Client: What is the starting design, and how does it sit on its target?

Consultant: It is an antibody Fv against a SET domain-containing protein from the Parcubacteria group.

Target: MSGIIIKKSKINKTGVFADKNFKKGETVLKWKPKQILTKKEISTLPESEKHYVYNSGPNEYVLQNTPERYVNHSCEPNTKVINKSDIAIRDIKKGEEITSDYSTDNATMHFKCNCDNKNCKKDI

Starting design: VH: QVQLQESGPGLVAPSQSLSITCTVSGFSLTKNAVNWVRQPPGKGLEWLGMIDFYGGTNYNSALKSRLSISKDNSKSQVFLKMNSLHTDDTARYYCARDSYKGMDYWGQGTTLTVSS VL: DIVLTQSPASLSASVGETVTITCRASGNVGDQLAWYQQKQGKSPQLLVYSASSLADGVPSRFSGSGSGTQYSLKINSLQPEDFGSYYCQHDYTFVETFGGGTKLEIK

The two are predicted to dock like this:
Amino acid sequence: MSGIIIKKSKINKTGVFADKNFKKGETVLKWKPKQILTKKEISTLPESEKHYVYNSGPNEYVLQNTPERYVNHSCEPNTKVINKSDIAIRDIKKGEEITSDYSTDNATMHFKCNCDNKNCKKDI
Amino acid sequence: QVQLQESGPGLVAPSQSLSITCTVSGFSLTKNAVNWVRQPPGKGLEWLGMIDFYGGTNYNSALKSRLSISKDNSKSQVFLKMNSLHTDDTARYYCARDSYKGMDYWGQGTTLTVSS
Amino acid sequence: DIVLTQSPASLSASVGETVTITCRASGNVGDQLAWYQQKQGKSPQLLVYSASSLADGVPSRFSGSGSGTQYSLKINSLQPEDFGSYYCQHDYTFVETFGGGTKLEIK
């Protein structure tokens, strides 16, 4: 996990944090996917694992792994998901929590947003 | 049924290159990652690397300068290449299907002997 | 890289005994720890994934446990077919590693 660290988050129990500076456009983390699942196969997962499913195409879902599964949501994120990677959308300083906008990143999880951002959607 | 089968040269001289092919059936290389693992005679398992379903690769840190993993999805084949062979590379080489449940299917392995 | 240290390196036990094999990680592996069994001359076989989940077809006398950096495989009431080598493995980081192995021999 080069350039990132997993630790306790204010947004959720666990989060991903920058362990170095990142420039806009830099790859912050690359996903480590092992398997694509169908919608039917998702139903056989433990409930806790169903939260980590990312829709990658028609009837194709990636079960996220560490570290990508611990990237928390923010309505004002510092990354976006491109080609199974979290890409900086602005400069990120060491110590910042890495976040993405789940509503635009094809996450299948629905939740109440706990970020303190001014333009927070609250429901995603 | 899911099956993996390795095929390789058997015997190779030092300083040459290794090329091993893993032929898979019963699943698609576009759905599962595949790992390469080796086992020197009388020793434990050593992870070499993997190729995921979109073609991304990760490698053993000590060996990454000498390793290359690639695949041909249409032929259901995964390829392991290792350059600059040394006698310490003598081992049984396995490919294994990866899943969220771990490496759930393994090939029989193929033996590589590096000897002059 | 995360180093997995297995203990003991070898173990002798009788049929019917209960044994425990441990795996210590040099860093947190987030319960992404698996156990593999390898019988002599055979390919490894998955026993446990996600620290404590049994793979399909694995007898209930096997159990995995642990969290963080400390993990164990327990085999209750050993059977003749349980003798062989056991390896822990993690996939928590991009570089995956195996433990050094534990050889379980009949006493």

Numbering is sequential along each chain. VH forms backbone hydrogen bonds with target Lys34, Gln35 and Ile36, while VL reaches target Lys32 and Thr66. Acidic side chains from both chains surround Lys34. All structures and binding effects here are computed predictions, not measurements.

Client: VH D98A removes an aspartate that packs against target Lys34 and forms a salt bridge with it. True or false: the variant and the starting design bind about equally?

Consultant: False; the variant is predicted to bind better, and becomes the best design so far. Ala98 still touches Lys34, VH Met50 joins it, and VH Lys31 now packs against target Ile36. With VL Asp91 and Glu96 already pairing with Lys34, a third acid may cost more to bury than it returns.

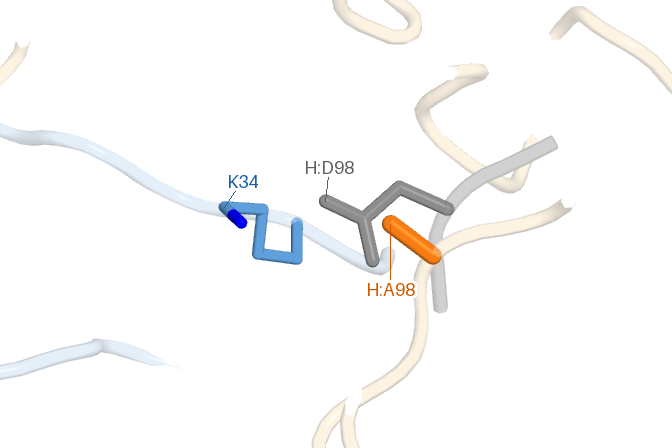
VH D98A beside target Lys34, with the old side chain gray, the new one orange and target residues blue. Here and below, any dashes link polar atoms that lie close in one sampled model; some don't hold up in repeat predictions, and the text doesn't count them.

Client: VH Phe53 lies against target Pro33 through Ile36, plus Val62. Does F53W lose or gain affinity?

Consultant: It loses a great deal of predicted affinity. Tryptophan touches the same residues, and VH Lys31 comes off Ile36. The larger ring probably crowds this spot, so Phe53 stays.

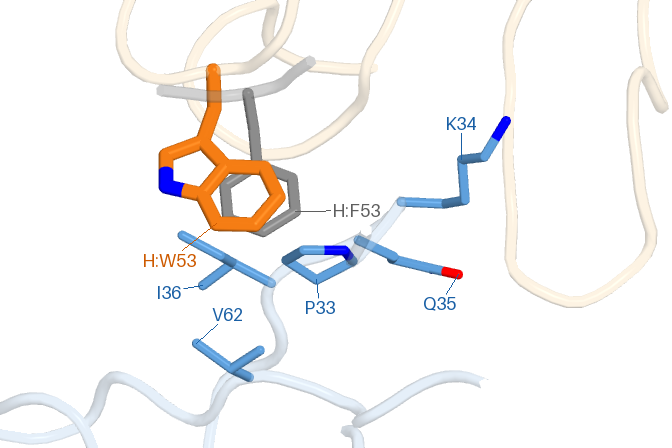
VH F53W with target Pro33, Lys34, Gln35, Ile36 and Val62.

Client: The next step combines VH Y54F and Y100L. Tyr54 touches target Ile36 and Lys84; Tyr100 packs against Leu45, Pro46, Glu49 and Leu63, its backbone bonded to Gln35. Is the effect positive, negative or null?

Consultant: Strongly negative in the prediction, so neither is kept. Phe54 touches Pro33 and Lys84. Leu100 retains the backbone bond and Leu63, and meets Gln35 and Leu37, but loses Leu45, Pro46 and Glu49. Its shorter reach could explain the drop, though Y54F may contribute.

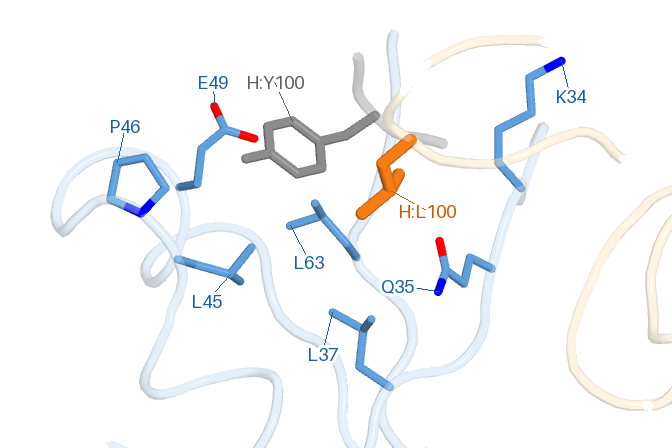
VH Y100L with target Gln35, Leu37, Leu45, Pro46, Glu49 and Leu63.

Client: VH S99H with Y100T replaces that same tyrosine and a serine that only grazes target Lys34 and Gln35. What is the consequence for binding?

Consultant: Predicted binding becomes much weaker, and the pair is dropped. No reliable pose emerges, so the new contacts are unknown. Both steps that remove Tyr100 fare poorly, suggesting its ring matters, but neither isolates it.

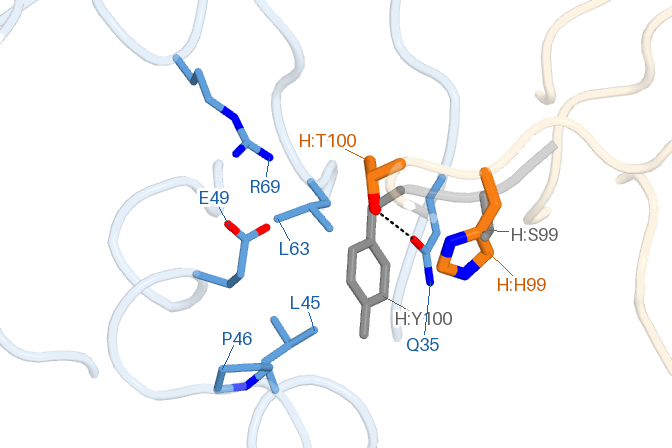
VH S99H and Y100T with target Gln35, Leu45, Pro46, Glu49, Leu63 and Arg69.

Client: Evaluate VH K31S. The lysine packs on target Ile36, bonds to it backbone to backbone, and forms a salt bridge with Glu41.

Consultant: Computed affinity decreases sharply, so Lys31 stays. Serine keeps only the backbone bond, and VH Ala33 and Met50 stop packing on target Lys34. A long side chain here probably helps seat the loop.

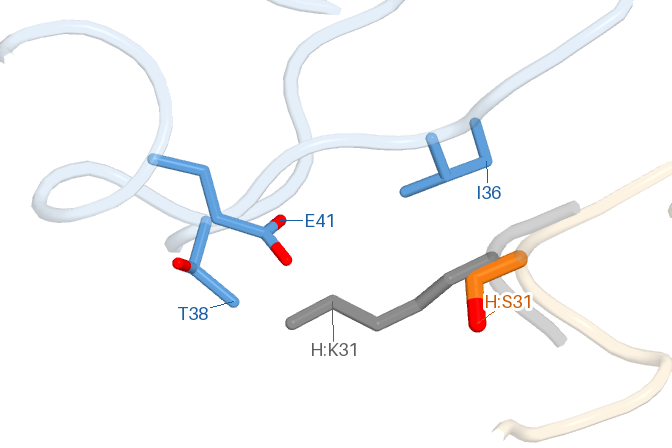
VH K31S with target Ile36, Thr38 and Glu41.

Client: Do VH K31R and Y54D together make a weaker binder? They replace that lysine and the tyrosine touching target Ile36 and Lys84.

Consultant: Not weaker; stronger, according to the prediction, and both carry forward. Arg31 keeps the backbone bond and packing with Ile36 but lacks the Glu41 salt bridge, which therefore seems dispensable. Asp54 pairs with the oppositely charged Lys84. Neither substitution can take sole credit.

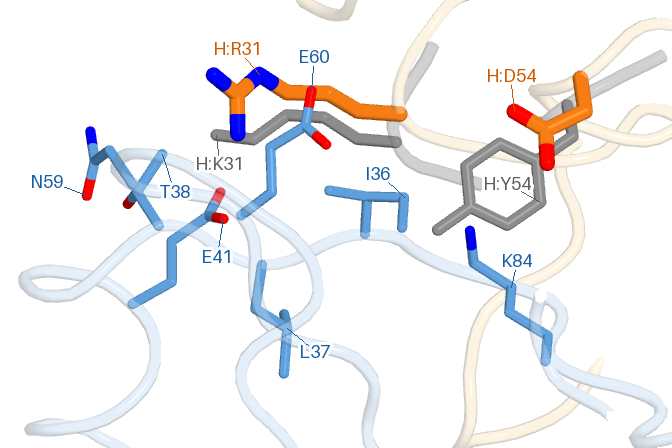
VH K31R and Y54D with target Ile36, Thr38, Glu41 and Lys84.

Client: VH R31Q replaces the arginine on target Ile36, and VL T93L a threonine that skims Lys32. True or false: this variant matches the best design so far?

Consultant: False; it is expected to bind worse, and is set aside. Leu93 packs against target Ile6 and Pro67, its backbone bonded to Lys32. Gln31, like serine, keeps the backbone bond but loses the Ile36 packing. That may be the cost, although both substitutions could be involved.

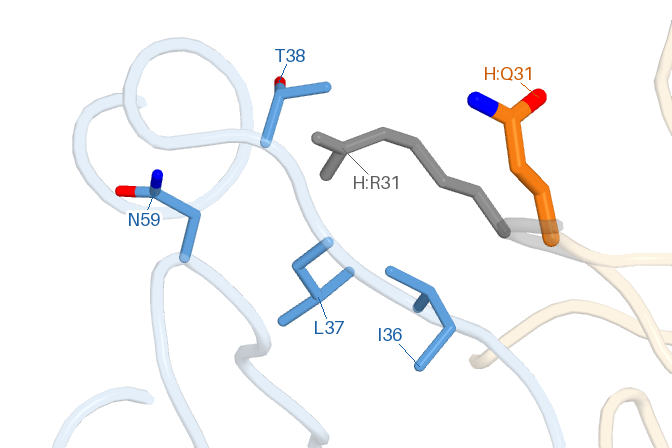
VH R31Q with target Ile36, Leu37, Thr38 and Asn59.

Client: VH Phe53 now touches target Pro33 through Ile36, and Lys84. Is affinity lost or gained with F53V?

Consultant: Gained, in the model, making this the best design so far. The pose shifts: Val53 packs against Pro33 and Ile36 and makes a backbone-to-backbone hydrogen bond with Pro33, while VH Asp52 settles against Lys32 and Pro33. A compact side chain seems to let the backbones approach, which also fits the tryptophan result.

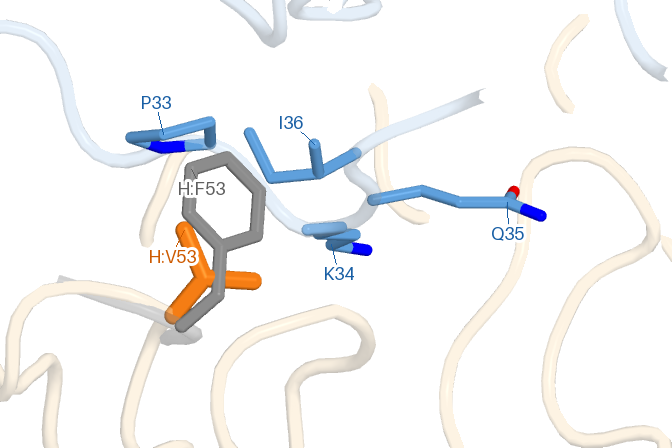
VH F53V, with the old binder laid onto the new pose, beside target Pro33, Lys34, Gln35 and Ile36.

Client: VH D54Y reverts the aspartate that packs on target Lys84 and forms a salt bridge with it. Positive, negative or null?

Consultant: Essentially null, as predicted, so Asp54 remains. Tyrosine packs against Pro33 and Lys84, apparently making up for the lost charge pair.

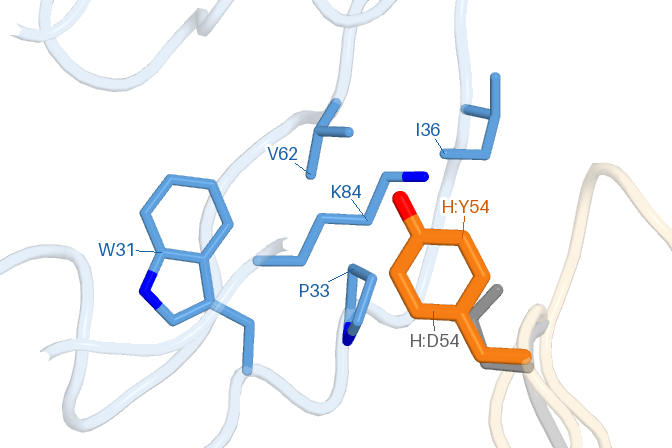
VH D54Y with target Trp31, Pro33, Ile36, Val62 and Lys84.

Client: VH Asn58 hydrogen-bonds to target Lys32. What does N58D do to binding?

Consultant: Modelled binding is about unchanged, and Asn58 stays. Aspartate packs on Lys32 and forms a salt bridge, while VH Asp52 loses Pro33. The charge pair may offer little beyond the existing hydrogen bond.

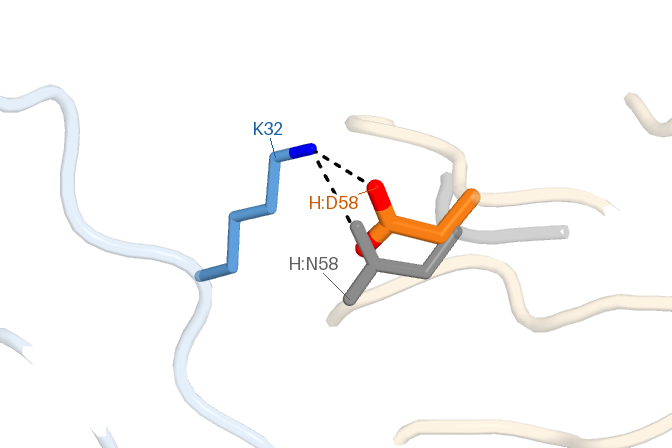
VH N58D with target Lys32.

Client: Evaluate VH T30M, where the threonine hardly reaches target Ile36.

Consultant: No discernible effect on predicted affinity, so it is not adopted. Methionine scarcely reaches Ile36 either, suggesting this position is peripheral.

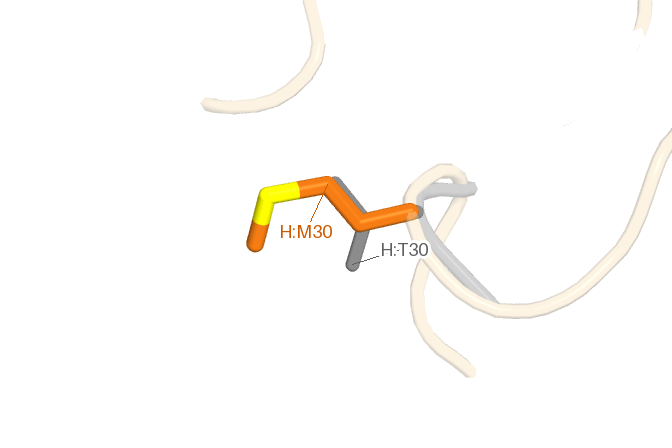
VH T30M, with no target residue close enough to be drawn.

Client: VH Ser99 brushes target Gln35, and VL Phe94 now rests on target Met1. Do VH S99N and VL F94E weaken the binder?

Consultant: No, they are predicted to strengthen it, and both are kept. Asn99 packs against Gln35, and Glu94 against Pro67, although VH Ala98 loses its Lys34 contact. Either new contact might help; their contributions cannot be separated.

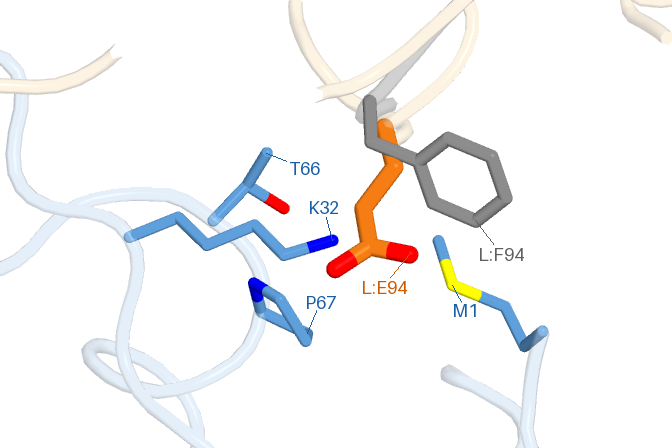
VL F94E with target Met1, Lys32, Thr66 and Pro67.

Client: VH D52S comes with VL Y92H. Asp52 touches target Lys32 and Pro33; Tyr92 packs on Ile6 and Tyr70, with a backbone bond to Thr66. True or false: binding stays about equal?

Consultant: True, in the prediction, and neither is retained. Ser52 keeps both contacts. His92 loses Ile6 but keeps the others and adds a hydrogen bond to Tyr70, while VL Glu94 pairs with Lys32. Gains and losses may cancel.

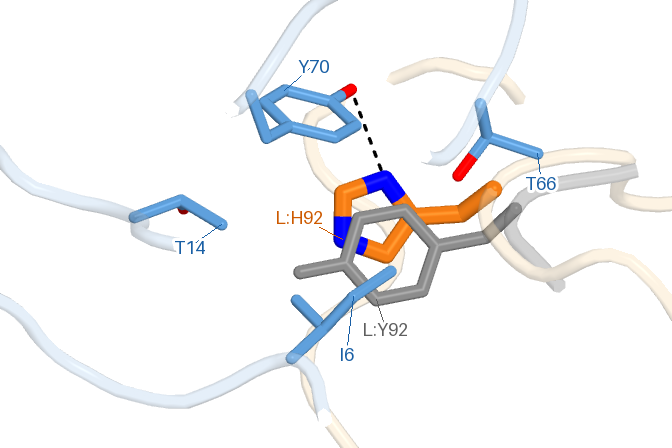
VL Y92H with target Ile6, Thr14, Thr66 and Tyr70.

Client: VL Asp91 forms a salt bridge with target Lys34. Does D91G lose or gain affinity?

Consultant: Neither, by the prediction, so Asp91 stays. Glycine gives up the bridge and only grazes target Thr66. VL Glu96 still pairs with Lys34, which may suffice.

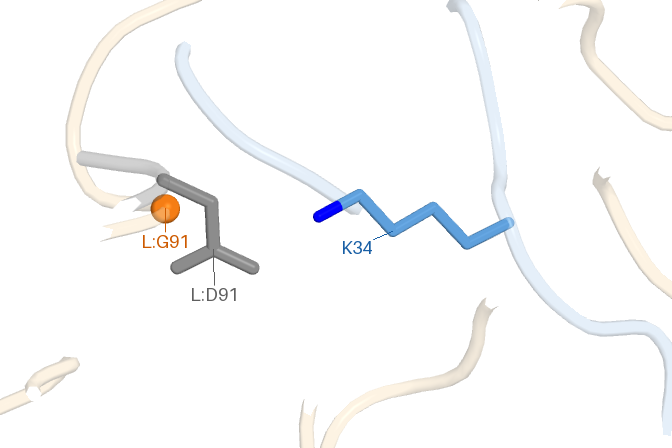
VL D91G with target Lys34.

Client: Which design is best overall?

Consultant: The one carrying VH K31R, F53V, Y54D, D98A and S99N with VL F94E. It is predicted to bind far better than the start, with a confidently modelled interface.

Its sequence is: VH: QVQLQESGPGLVAPSQSLSITCTVSGFSLTRNAVNWVRQPPGKGLEWLGMIDVDGGTNYNSALKSRLSISKDNSKSQVFLKMNSLHTDDTARYYCARANYKGMDYWGQGTTLTVSS VL: DIVLTQSPASLSASVGETVTITCRASGNVGDQLAWYQQKQGKSPQLLVYSASSLADGVPSRFSGSGSGTQYSLKINSLQPEDFGSYYCQHDYTEVETFGGGTKLEIK

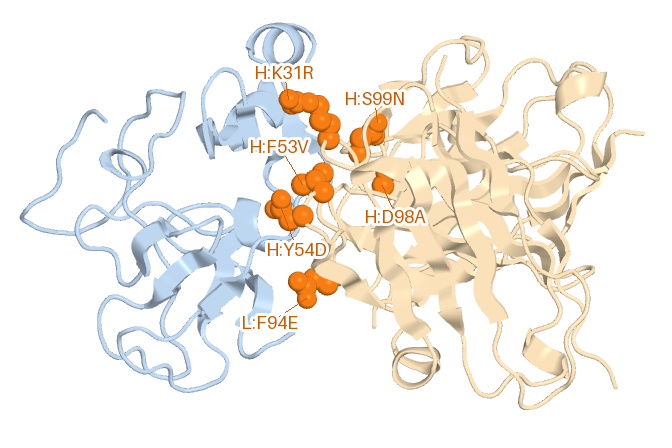
The final complex, with the target pale blue, the binder pale orange and side chains that differ from the start as orange spheres.

Client: What does this target want from a binder?

Consultant: The predictions favor backbone hydrogen bonds along target Pro33 through Ile36, made by VH residues 53, 33, 100 and 31. Around these, they favor arginine or lysine at VH 31 to lie against Ile36, compact valine at VH 53, and tyrosine at VH 100 to span Leu45, Pro46, Glu49 and Leu63. VH Asn99 and VL Glu94 are favored as a pair.

Salt bridges appear more negotiable. Target Lys34 keeps an acidic partner in VL Glu96, but alanine is preferred at VH 98, and acids at VH 54, VH 58 and VL 91 offer no clear advantage. The predictions argue against tryptophan at VH 53, serine at VH 31 and, less certainly, glutamine at VH 31 or smaller replacements for VH Tyr100.